Mutating a minibinder against a DUF2383 domain-containing protein from Cytophagales

Target sequence: MEAKALQAGLNELLETLKDGQKGYTEALTDVEDADLKQTFKKYAAQRSEYITELEDQMHKLNLHPEEESSITGTIHRAFINLKGLVTSKDRHSILAECERGEDYAKAAYEKAQKIQDIPAPIKALIEKQAAGIKQGHDEIRDLRDAAKK

Starting binder: DDDDDDDGPMNEEEIEAEKAQIAKMIAAIIEIAKLILLFIKQVTNSTKLSDAEKDSKFWRARQFMDELAYYMRKTAKRIRRLAAQ

Folding the sequences together gives this model.
Amino acid sequence: MEAKALQAGLNELLETLKDGQKGYTEALTDVEDADLKQTFKKYAAQRSEYITELEDQMHKLNLHPEEESSITGTIHRAFINLKGLVTSKDRHSILAECERGEDYAKAAYEKAQKIQDIPAPIKALIEKQAAGIKQGHDEIRDLRDAAKK
Amino acid sequence: DDDDDDDGPMNEEEIEAEKAQIAKMIAAIIEIAKLILLFIKQVTNSTKLSDAEKDSKFWRARQFMDELAYYMRKTAKRIRRLAAQ
Repeated sequence: MEAKALQAGLNELLETLKDGQKGYTEALTDVEDADLKQTFKKYAAQRSEYITELEDQMHKLNLHPEEESSITGTIHRAFINLKGLVTSKDRHSILAECERGEDYAKAAYEKAQKIQDIPAPIKALIEKQAAGIKQGHDEIRDLRDAAKK
Repeated sequence: DDDDDDDGPMNEEEIEAEKAQIAKMIAAIIEIAKLILLFIKQVTNSTKLSDAEKDSKFWRARQFMDELAYYMRKTAKRIRRLAAQ
């Protein structure tokens, strides 16, 4: 795989992680349940850790993490506004939104695991992070389902 | 897989508030659709992005569109509830 193609694929994954970190951080403003605050802080911290790990590996390979563009930042802020207008603040609704975000993260990691000729250290990192994402997805799903009772 | 939060019948004041809320939701949806189009145009017209980078950005545009579609469906559901009043 050419270095630019690998860089593009890794930046796609990095953008997904940054979106998730912002998503969990923003969800803290909506949540009143102490257990959910603790859970969301945990997954925001997980995203920050994964971002740092991925950026460090990219730098070791002389690849360049991409900075967020002004237009994608504007799109994110507009989605925050729309979400605030639409989403109920009850436990189940908040968790359903988080589970949708976890679905996107899972899909991004599944795609990243298919990158051809990926160097072994970064392949191992992606596999480890994918397992953590799956665990988080499953926990959020289970909490959402329990809240629907 | 969104659950319907059925609060039952609405009084006249609640109906007017719901109409106002739906209008704000639609306006925000339109704004996001315009921004996604602008993003696609910027990617398409870029002379700095490689083909691989453009493909990655188009994948991201699809994700934005999928997320917008979700909120459009939720808005439609709220319109149906309003119509049933």

None of these binders has been made or tested, so every structure and binding effect below is a prediction.

Step 1. K57E goes into the starting binder, which serves as the reference, meaning the best design so far. Lys57, on the binder's second helix, forms salt bridges with the target's Glu15 and Glu66. Here's what the mutation does in the model: it lowers affinity, so it is dropped. Glu57 puts a negative charge near Glu66, and binder Arg60 also loses its salt bridge to target Asp19. Turning attraction into repulsion at this acidic patch is the likely cause.

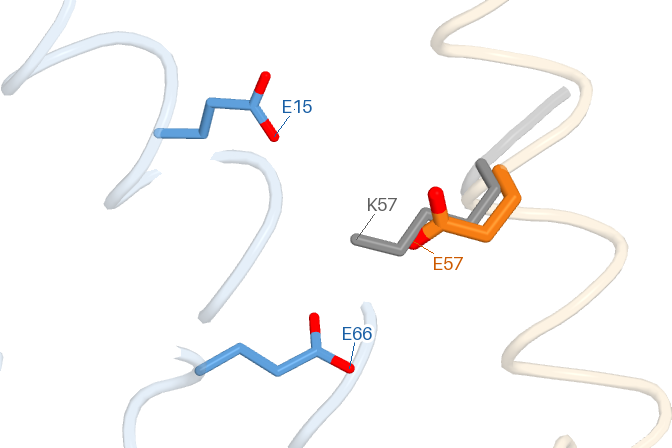
K57E beside target Glu15 and Glu66, with the old side chain in gray, the new one in orange and target residues in blue. Throughout, dashed lines are the polar contacts of just the one model drawn; a bond that most other predictions lack is treated as absent in the text.

Step 2. F39A and K74F come together. Phe39, on the binder's first helix, rests against target Ile71 and Thr72, while Lys74, on the second, lies against Val86. Introducing the pair leaves predicted affinity about unchanged, and the reference stays. Ala39 keeps only Ile71, and Phe74 still meets Val86. Neither the ring at 39 nor the charge at 74 looks essential, though opposite effects could be cancelling.

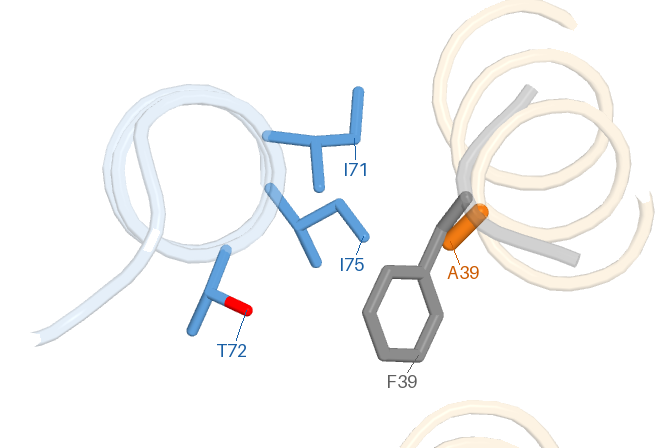
F39A with target Ile71, Thr72 and Ile75.

Step 3. Next are L38M and K74R. Binder Leu38 touches target Ile71, and Lys74 touches Val86. Computed binding after these mutations is about the same, so neither is kept. Both new residues keep their partners. That makes sense for conservative swaps: methionine is hydrophobic like leucine, and arginine, like lysine, has a carbon stretch to lay against valine.

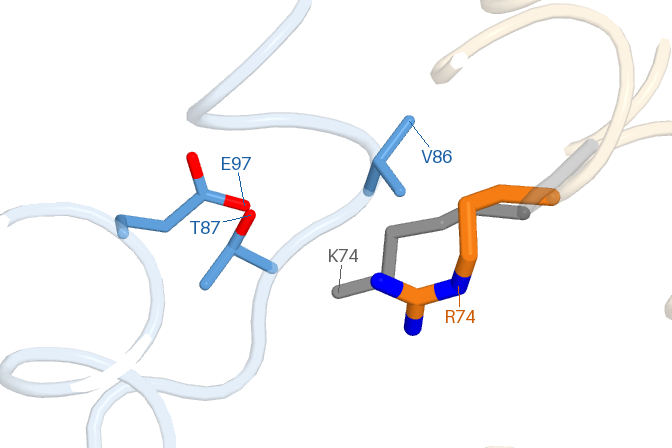
K74R with target Val86, Thr87 and Glu97.

Step 4. D3P is paired with Y71F. Asp3, in the binder's N-terminal tail, has no lasting target contact. Tyr71, on the second helix, sits against target Phe79, Leu82, Lys83, Val86 and Glu97, and hydrogen-bonds to Glu97. According to the prediction, the pair makes the binder no better or worse at holding the target, and the reference stands. Pro3 stays clear of the interface, while Phe71 loses Glu97 and keeps the rest. The hydroxyl seems dispensable, perhaps helped by a new salt bridge from binder Glu67 to target Lys83.

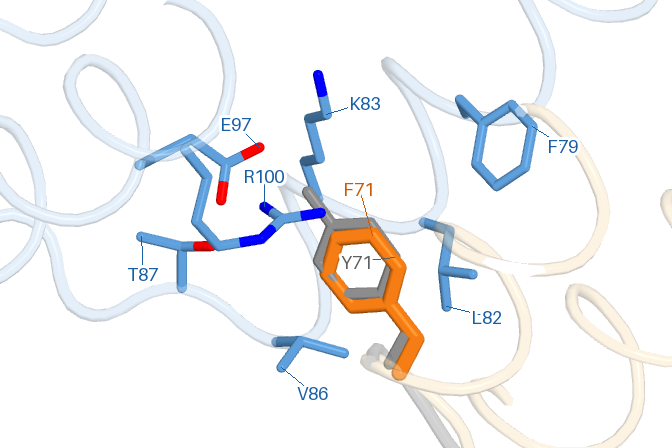
Y71F with target Phe79, Leu82, Lys83, Val86 and Glu97.

Step 5. This step combines L68F and Y71R. Binder Leu68 leans on target Phe79, next to the patch that Tyr71 covers. Once both are made, the modelled interaction is roughly preserved, and neither carries forward. Phe68 stays on Phe79. Arg71 gives up Val86 but still lies along Phe79, Leu82 and Lys83, and forms a salt bridge with Glu97. It also comes near the target's Arg100, so repulsion may offset that attraction.

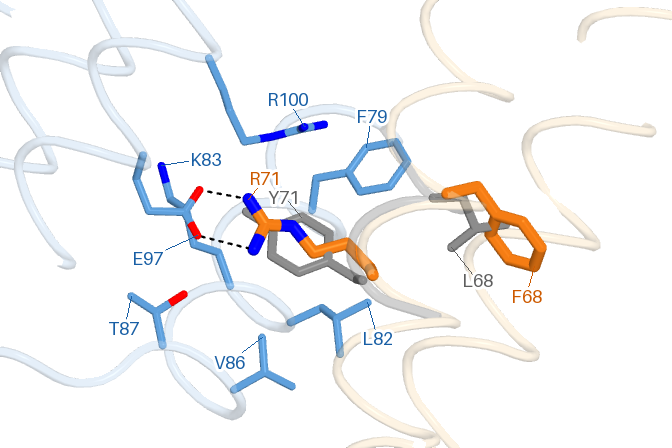
Y71R and L68F with target Phe79, Leu82, Lys83, Glu97 and Arg100.

Step 6. L35A shortens a first-helix leucine that contacts target Thr74 and Ile75. Against the target, this variant shows essentially no change in predicted affinity, so Leu35 stays. Ala35 still reaches Ile75 but not Thr74, which suggests the Thr74 contact contributes little.

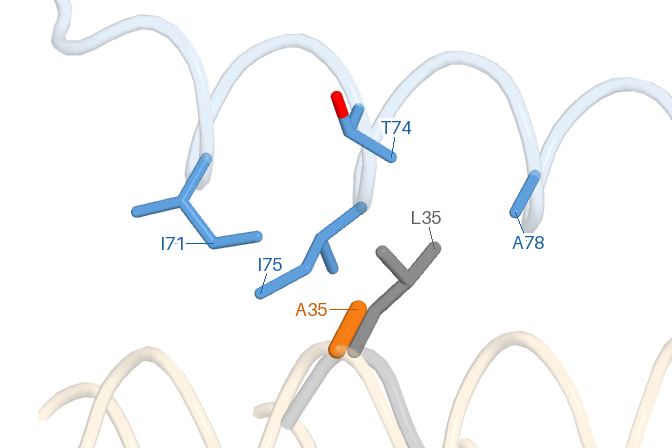
L35A with target Ile71, Thr74, Ile75 and Ala78.

Step 7. I32W comes with E67D. Ile32, on the binder's first helix, nestles against target Ala78, Phe79 and Leu82, and Glu67, on the second, also touches Phe79. The predicted effect is lower affinity, and both mutations are dropped. Trp32 leaves Ala78 for Ile75, hydrogen-bonding to its backbone, while Asp67 keeps Phe79 and forms a salt bridge with Arg100. Meanwhile binder Phe64 and Leu68 both come off Phe79. My guess is that tryptophan crowds this hydrophobic cluster, but the two mutations can't be separated here.

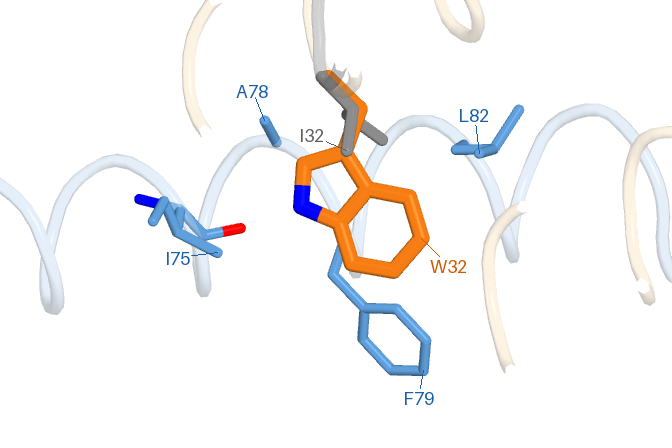
I32W with target Ile75, Ala78, Phe79 and Leu82.

Step 8. Now take A28V and E53D. Ala28, on the binder's first helix, touches target Leu82, and Glu53, on the second, touches Ala8. Introducing them leaves computed affinity about where it was, and the reference holds. Val28 finds no partner beyond Leu82, and the shorter Asp53 only grazes Ala8. Such small changes in packing plausibly count for little.

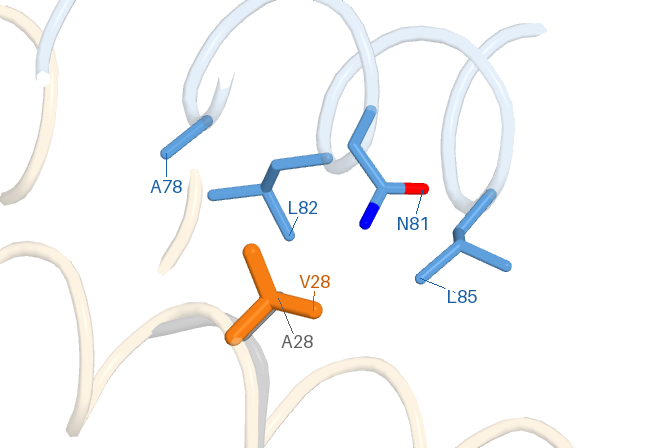
A28V with target Ala78, Asn81, Leu82 and Leu85.

Step 9. L38M returns, this time with F39M. Both original binder residues contact target Ile71, and Phe39 also reaches Thr72. Predicted binding afterward is about the same, so the pair is set aside. Both methionines touch Ile71, and Met39 trades Thr72 for Ile75. This end of the first helix appears to accept hydrophobic side chains of various shapes.

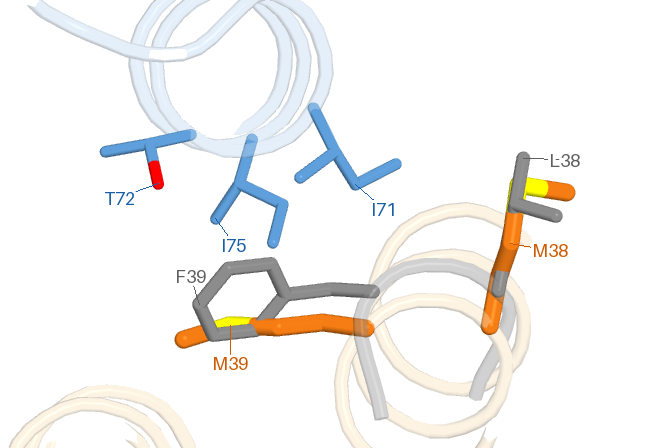
F39M and L38M with target Ile71, Thr72 and Ile75.

Step 10. Y70W replaces a second-helix tyrosine that hydrogen-bonds to target Glu97 and lies against Arg100. By the prediction, the binder holds the target about as well as before, and Tyr70 stays. Trp70 rests on both residues without the hydrogen bond. A broad aromatic face may be enough here.

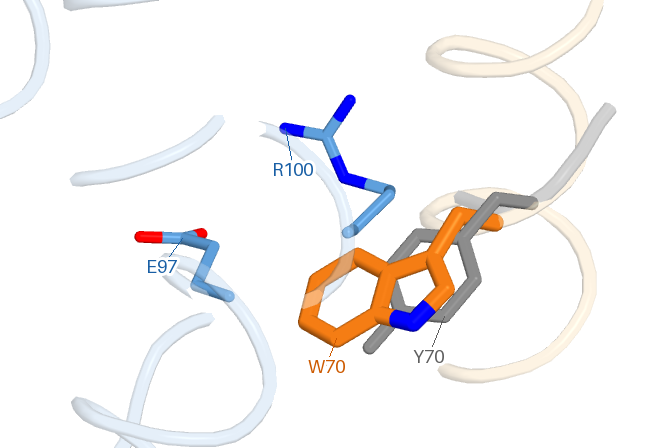
Y70W with target Glu97 and Arg100.

Step 11. M25D is combined with R78V. Met25, on the binder's first helix, covers target Leu85 and Val86, and Arg78, on the second, hydrogen-bonds to the Leu85 backbone. With both made, the computed interaction is largely preserved, and the reference is unchanged. Asp25 keeps only Val86, Val78 has no stable contact, and binder Lys24 comes off Leu85. The contacts don't explain why so much loss is tolerated, though this edge may simply bear little load.

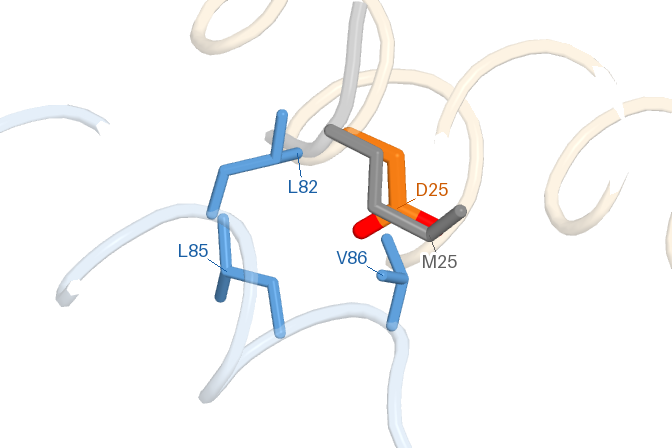
M25D with target Leu82, Leu85 and Val86.

Step 12. A28L changes the binder alanine that faces target Leu82. This variant shows a predicted gain in affinity and becomes the reference. Leu28 reaches Asn81 as well as Leu82, and binder Met25 now touches Leu82 too. Binder Arg78 gains a hydrogen bond to the Val86 backbone, while Gln21 and Lys24 lose their hold on Leu85. Closer packing around Leu82 may be responsible, but with the neighbors rearranging, the benefit needn't come from leucine's own contacts.

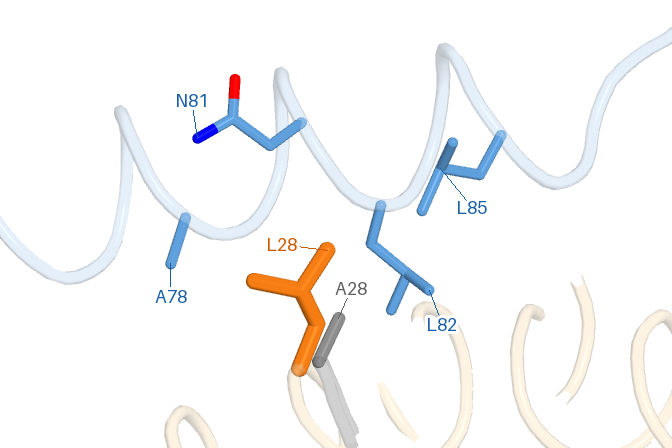
A28L with target Ala78, Asn81, Leu82 and Leu85.

Step 13. Y71V goes into the new reference, where binder Tyr71 still spans target Phe79, Leu82, Lys83, Val86 and Glu97. In the model, it keeps affinity about level, so it is not adopted. Val71 retains Leu82, Lys83 and Val86 but can't reach Phe79 or Glu97, and binder Glu67 moves against Lys83. Apparently position 71 doesn't need a ring.

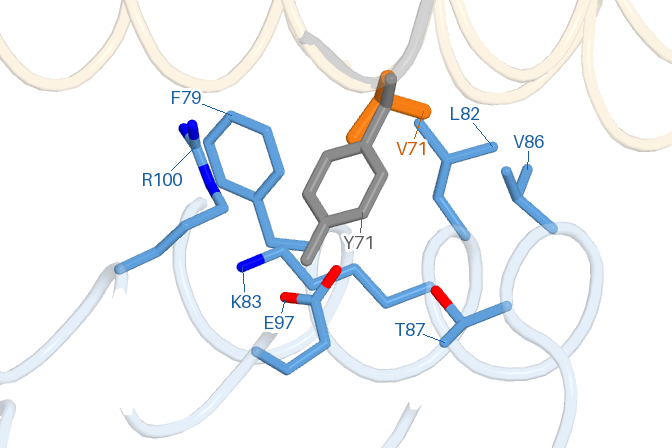
Y71V with target Phe79, Leu82, Lys83, Val86 and Glu97.

Step 14. K24Y alters a first-helix lysine that now only brushes target Leu85. Introducing it sharply decreases predicted affinity, and it is discarded. Tyr24 turns up against Thr72, several helical turns from Leu85, and binder Glu67 and Arg78 lose their bonds to target Arg100 and the Val86 backbone. That suggests the binder has shifted to a different, poorer pose. Why tyrosine would trigger this isn't clear from the contacts.

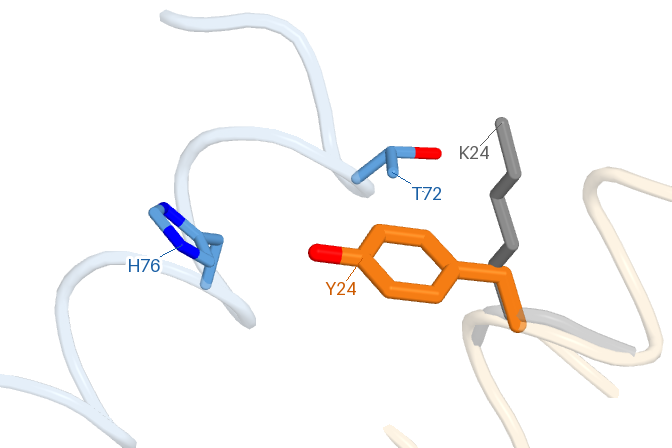
K24Y with target Thr72 and His76, the old binder superimposed on the new pose.

Step 15. D1Q changes the binder's first residue, which has no persistent contact with the target. Computed binding afterward is much the same, and Asp1 stays. Gln1 makes no lasting contact either, as you'd expect at a loose terminus. Distant hydrogen bonds from binder Ser56 and Arg78 come and go anyway, a reason not to overread such small shifts.

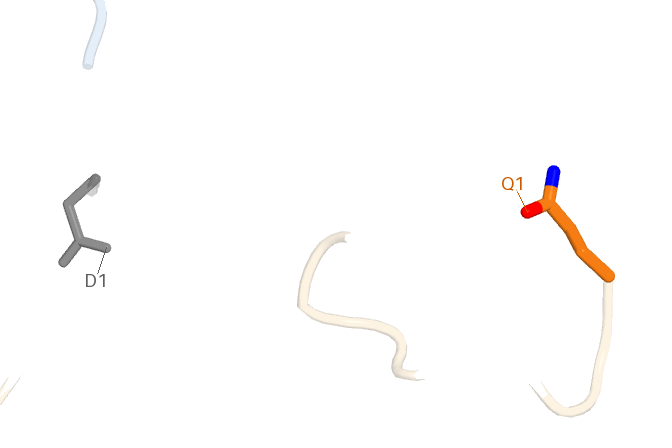
D1Q, with the old binder superimposed on the new pose and no target residue near enough to draw.

Step 16. Y71Q revisits the binder tyrosine that covers the target's Phe79 patch and hydrogen-bonds to Glu97. The prediction makes this binder no better or worse at holding the target, so Tyr71 remains. Gln71 keeps Leu82, Lys83 and the Glu97 hydrogen bond, but loses Phe79 and Val86. Binder Glu67 picks up a salt bridge to Lys83, which may compensate. Position 71 has many partners yet seems undemanding.

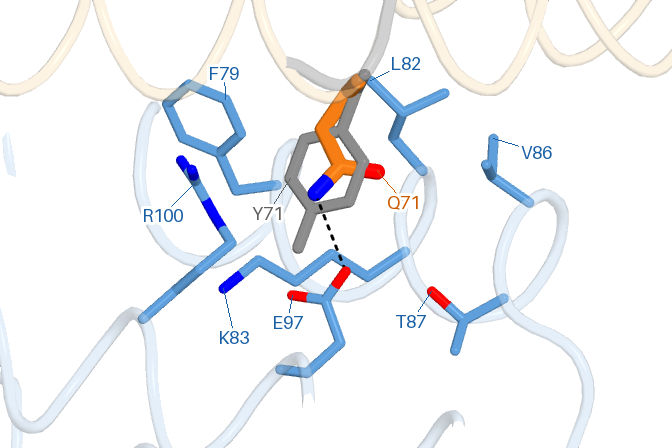
Y71Q with target Phe79, Leu82, Lys83, Val86 and Glu97.

Step 17. F64W and E67N are both on the binder's second helix. Phe64 lies against target Thr72, Ile75 and Phe79. Glu67 touches Phe79 and, in the current reference, forms a salt bridge with Arg100 while sitting near the like-charged Glu97. Once both are made, the predicted interaction is strengthened, and this design becomes the reference. Trp64 meets the same residues with a larger ring, though binder Phe39 lets go of Thr72. Asn67 keeps Phe79 and hydrogen-bonds to Arg100 without bringing a negative charge near Glu97. Fuller packing, less repulsion or both could explain the gain, since neither mutation is tested alone.

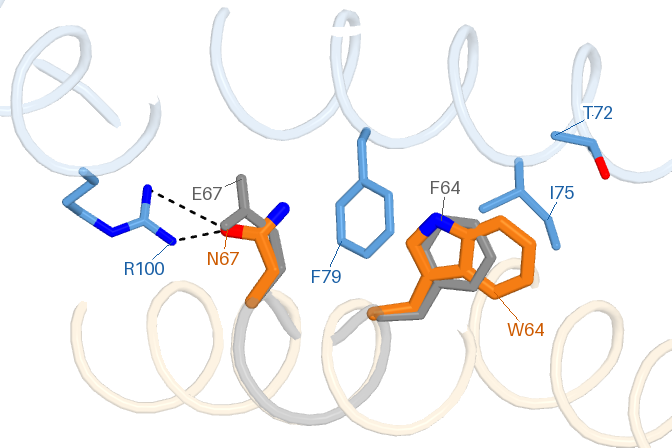
F64W and E67N with target Thr72, Ile75, Phe79 and Arg100.

Step 18. L28G removes the binder side chain that rests on target Asn81 and Leu82. This variant shows no real change in predicted affinity, and Leu28 is retained. Gly28 has no steady contact, and binder Met25 slips off Leu82, but Gln21 and Lys24 regain their contacts with Leu85. Those may make up the difference, or the mutations at 64 and 67 may leave this region less important. Either way, leucine's benefit seems to depend on context.

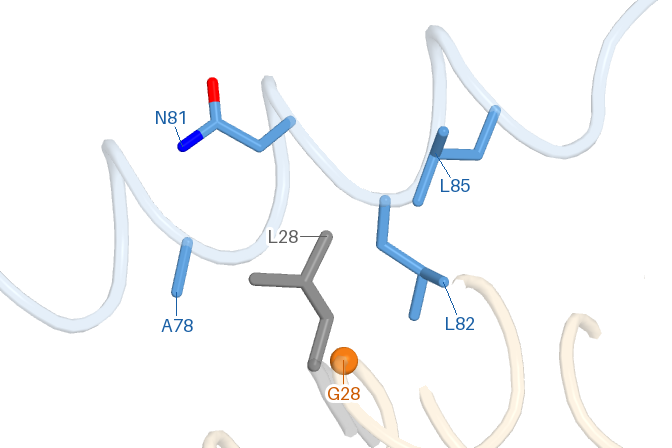
L28G with target Ala78, Asn81, Leu82 and Leu85.

The best design overall is the one from step 17, carrying A28L, F64W and E67N. It is predicted to bind far better than the starting binder, and its modelled interface is confident.

Final binder: DDDDDDDGPMNEEEIEAEKAQIAKMIALIIEIAKLILLFIKQVTNSTKLSDAEKDSKFWRARQWMDNLAYYMRKTAKRIRRLAAQ

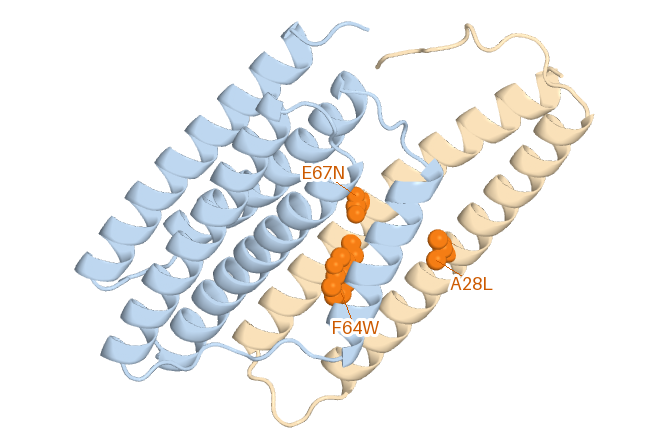
The whole final complex, with the target in pale blue, the binder in pale orange and the side chains that differ from the start as orange spheres.

So what does this target want? The predictions favor hydrophobic coverage of the target helix bearing Ile75, Phe79 and Leu82. On the binder, that means a medium aliphatic residue such as isoleucine at 32, a large aromatic at 64 and a hydrophobe at 68. Leucine at 28 helps in one background but is dispensable in another. Tryptophan at 64 is favored together with neutral, polar asparagine at 67, which faces the target's Glu97 and Arg100.

The models also favor a positive charge at binder position 57, opposite target Glu15 and Glu66. Binder Arg60 pairs with target Glu15 and Asp19, and binder Trp59 lies against target Glu12, Tyr104, Ala108 and Lys111, but neither is mutated, so their importance is inferred from contacts alone. Binder positions 25, 35, 38, 39, 53, 70, 71, 74 and 78 tolerate the replacements tried without a predicted gain. The things to avoid, according to the predictions, are glutamate at 57, tryptophan at 32 combined with aspartate at 67, and above all tyrosine at 24.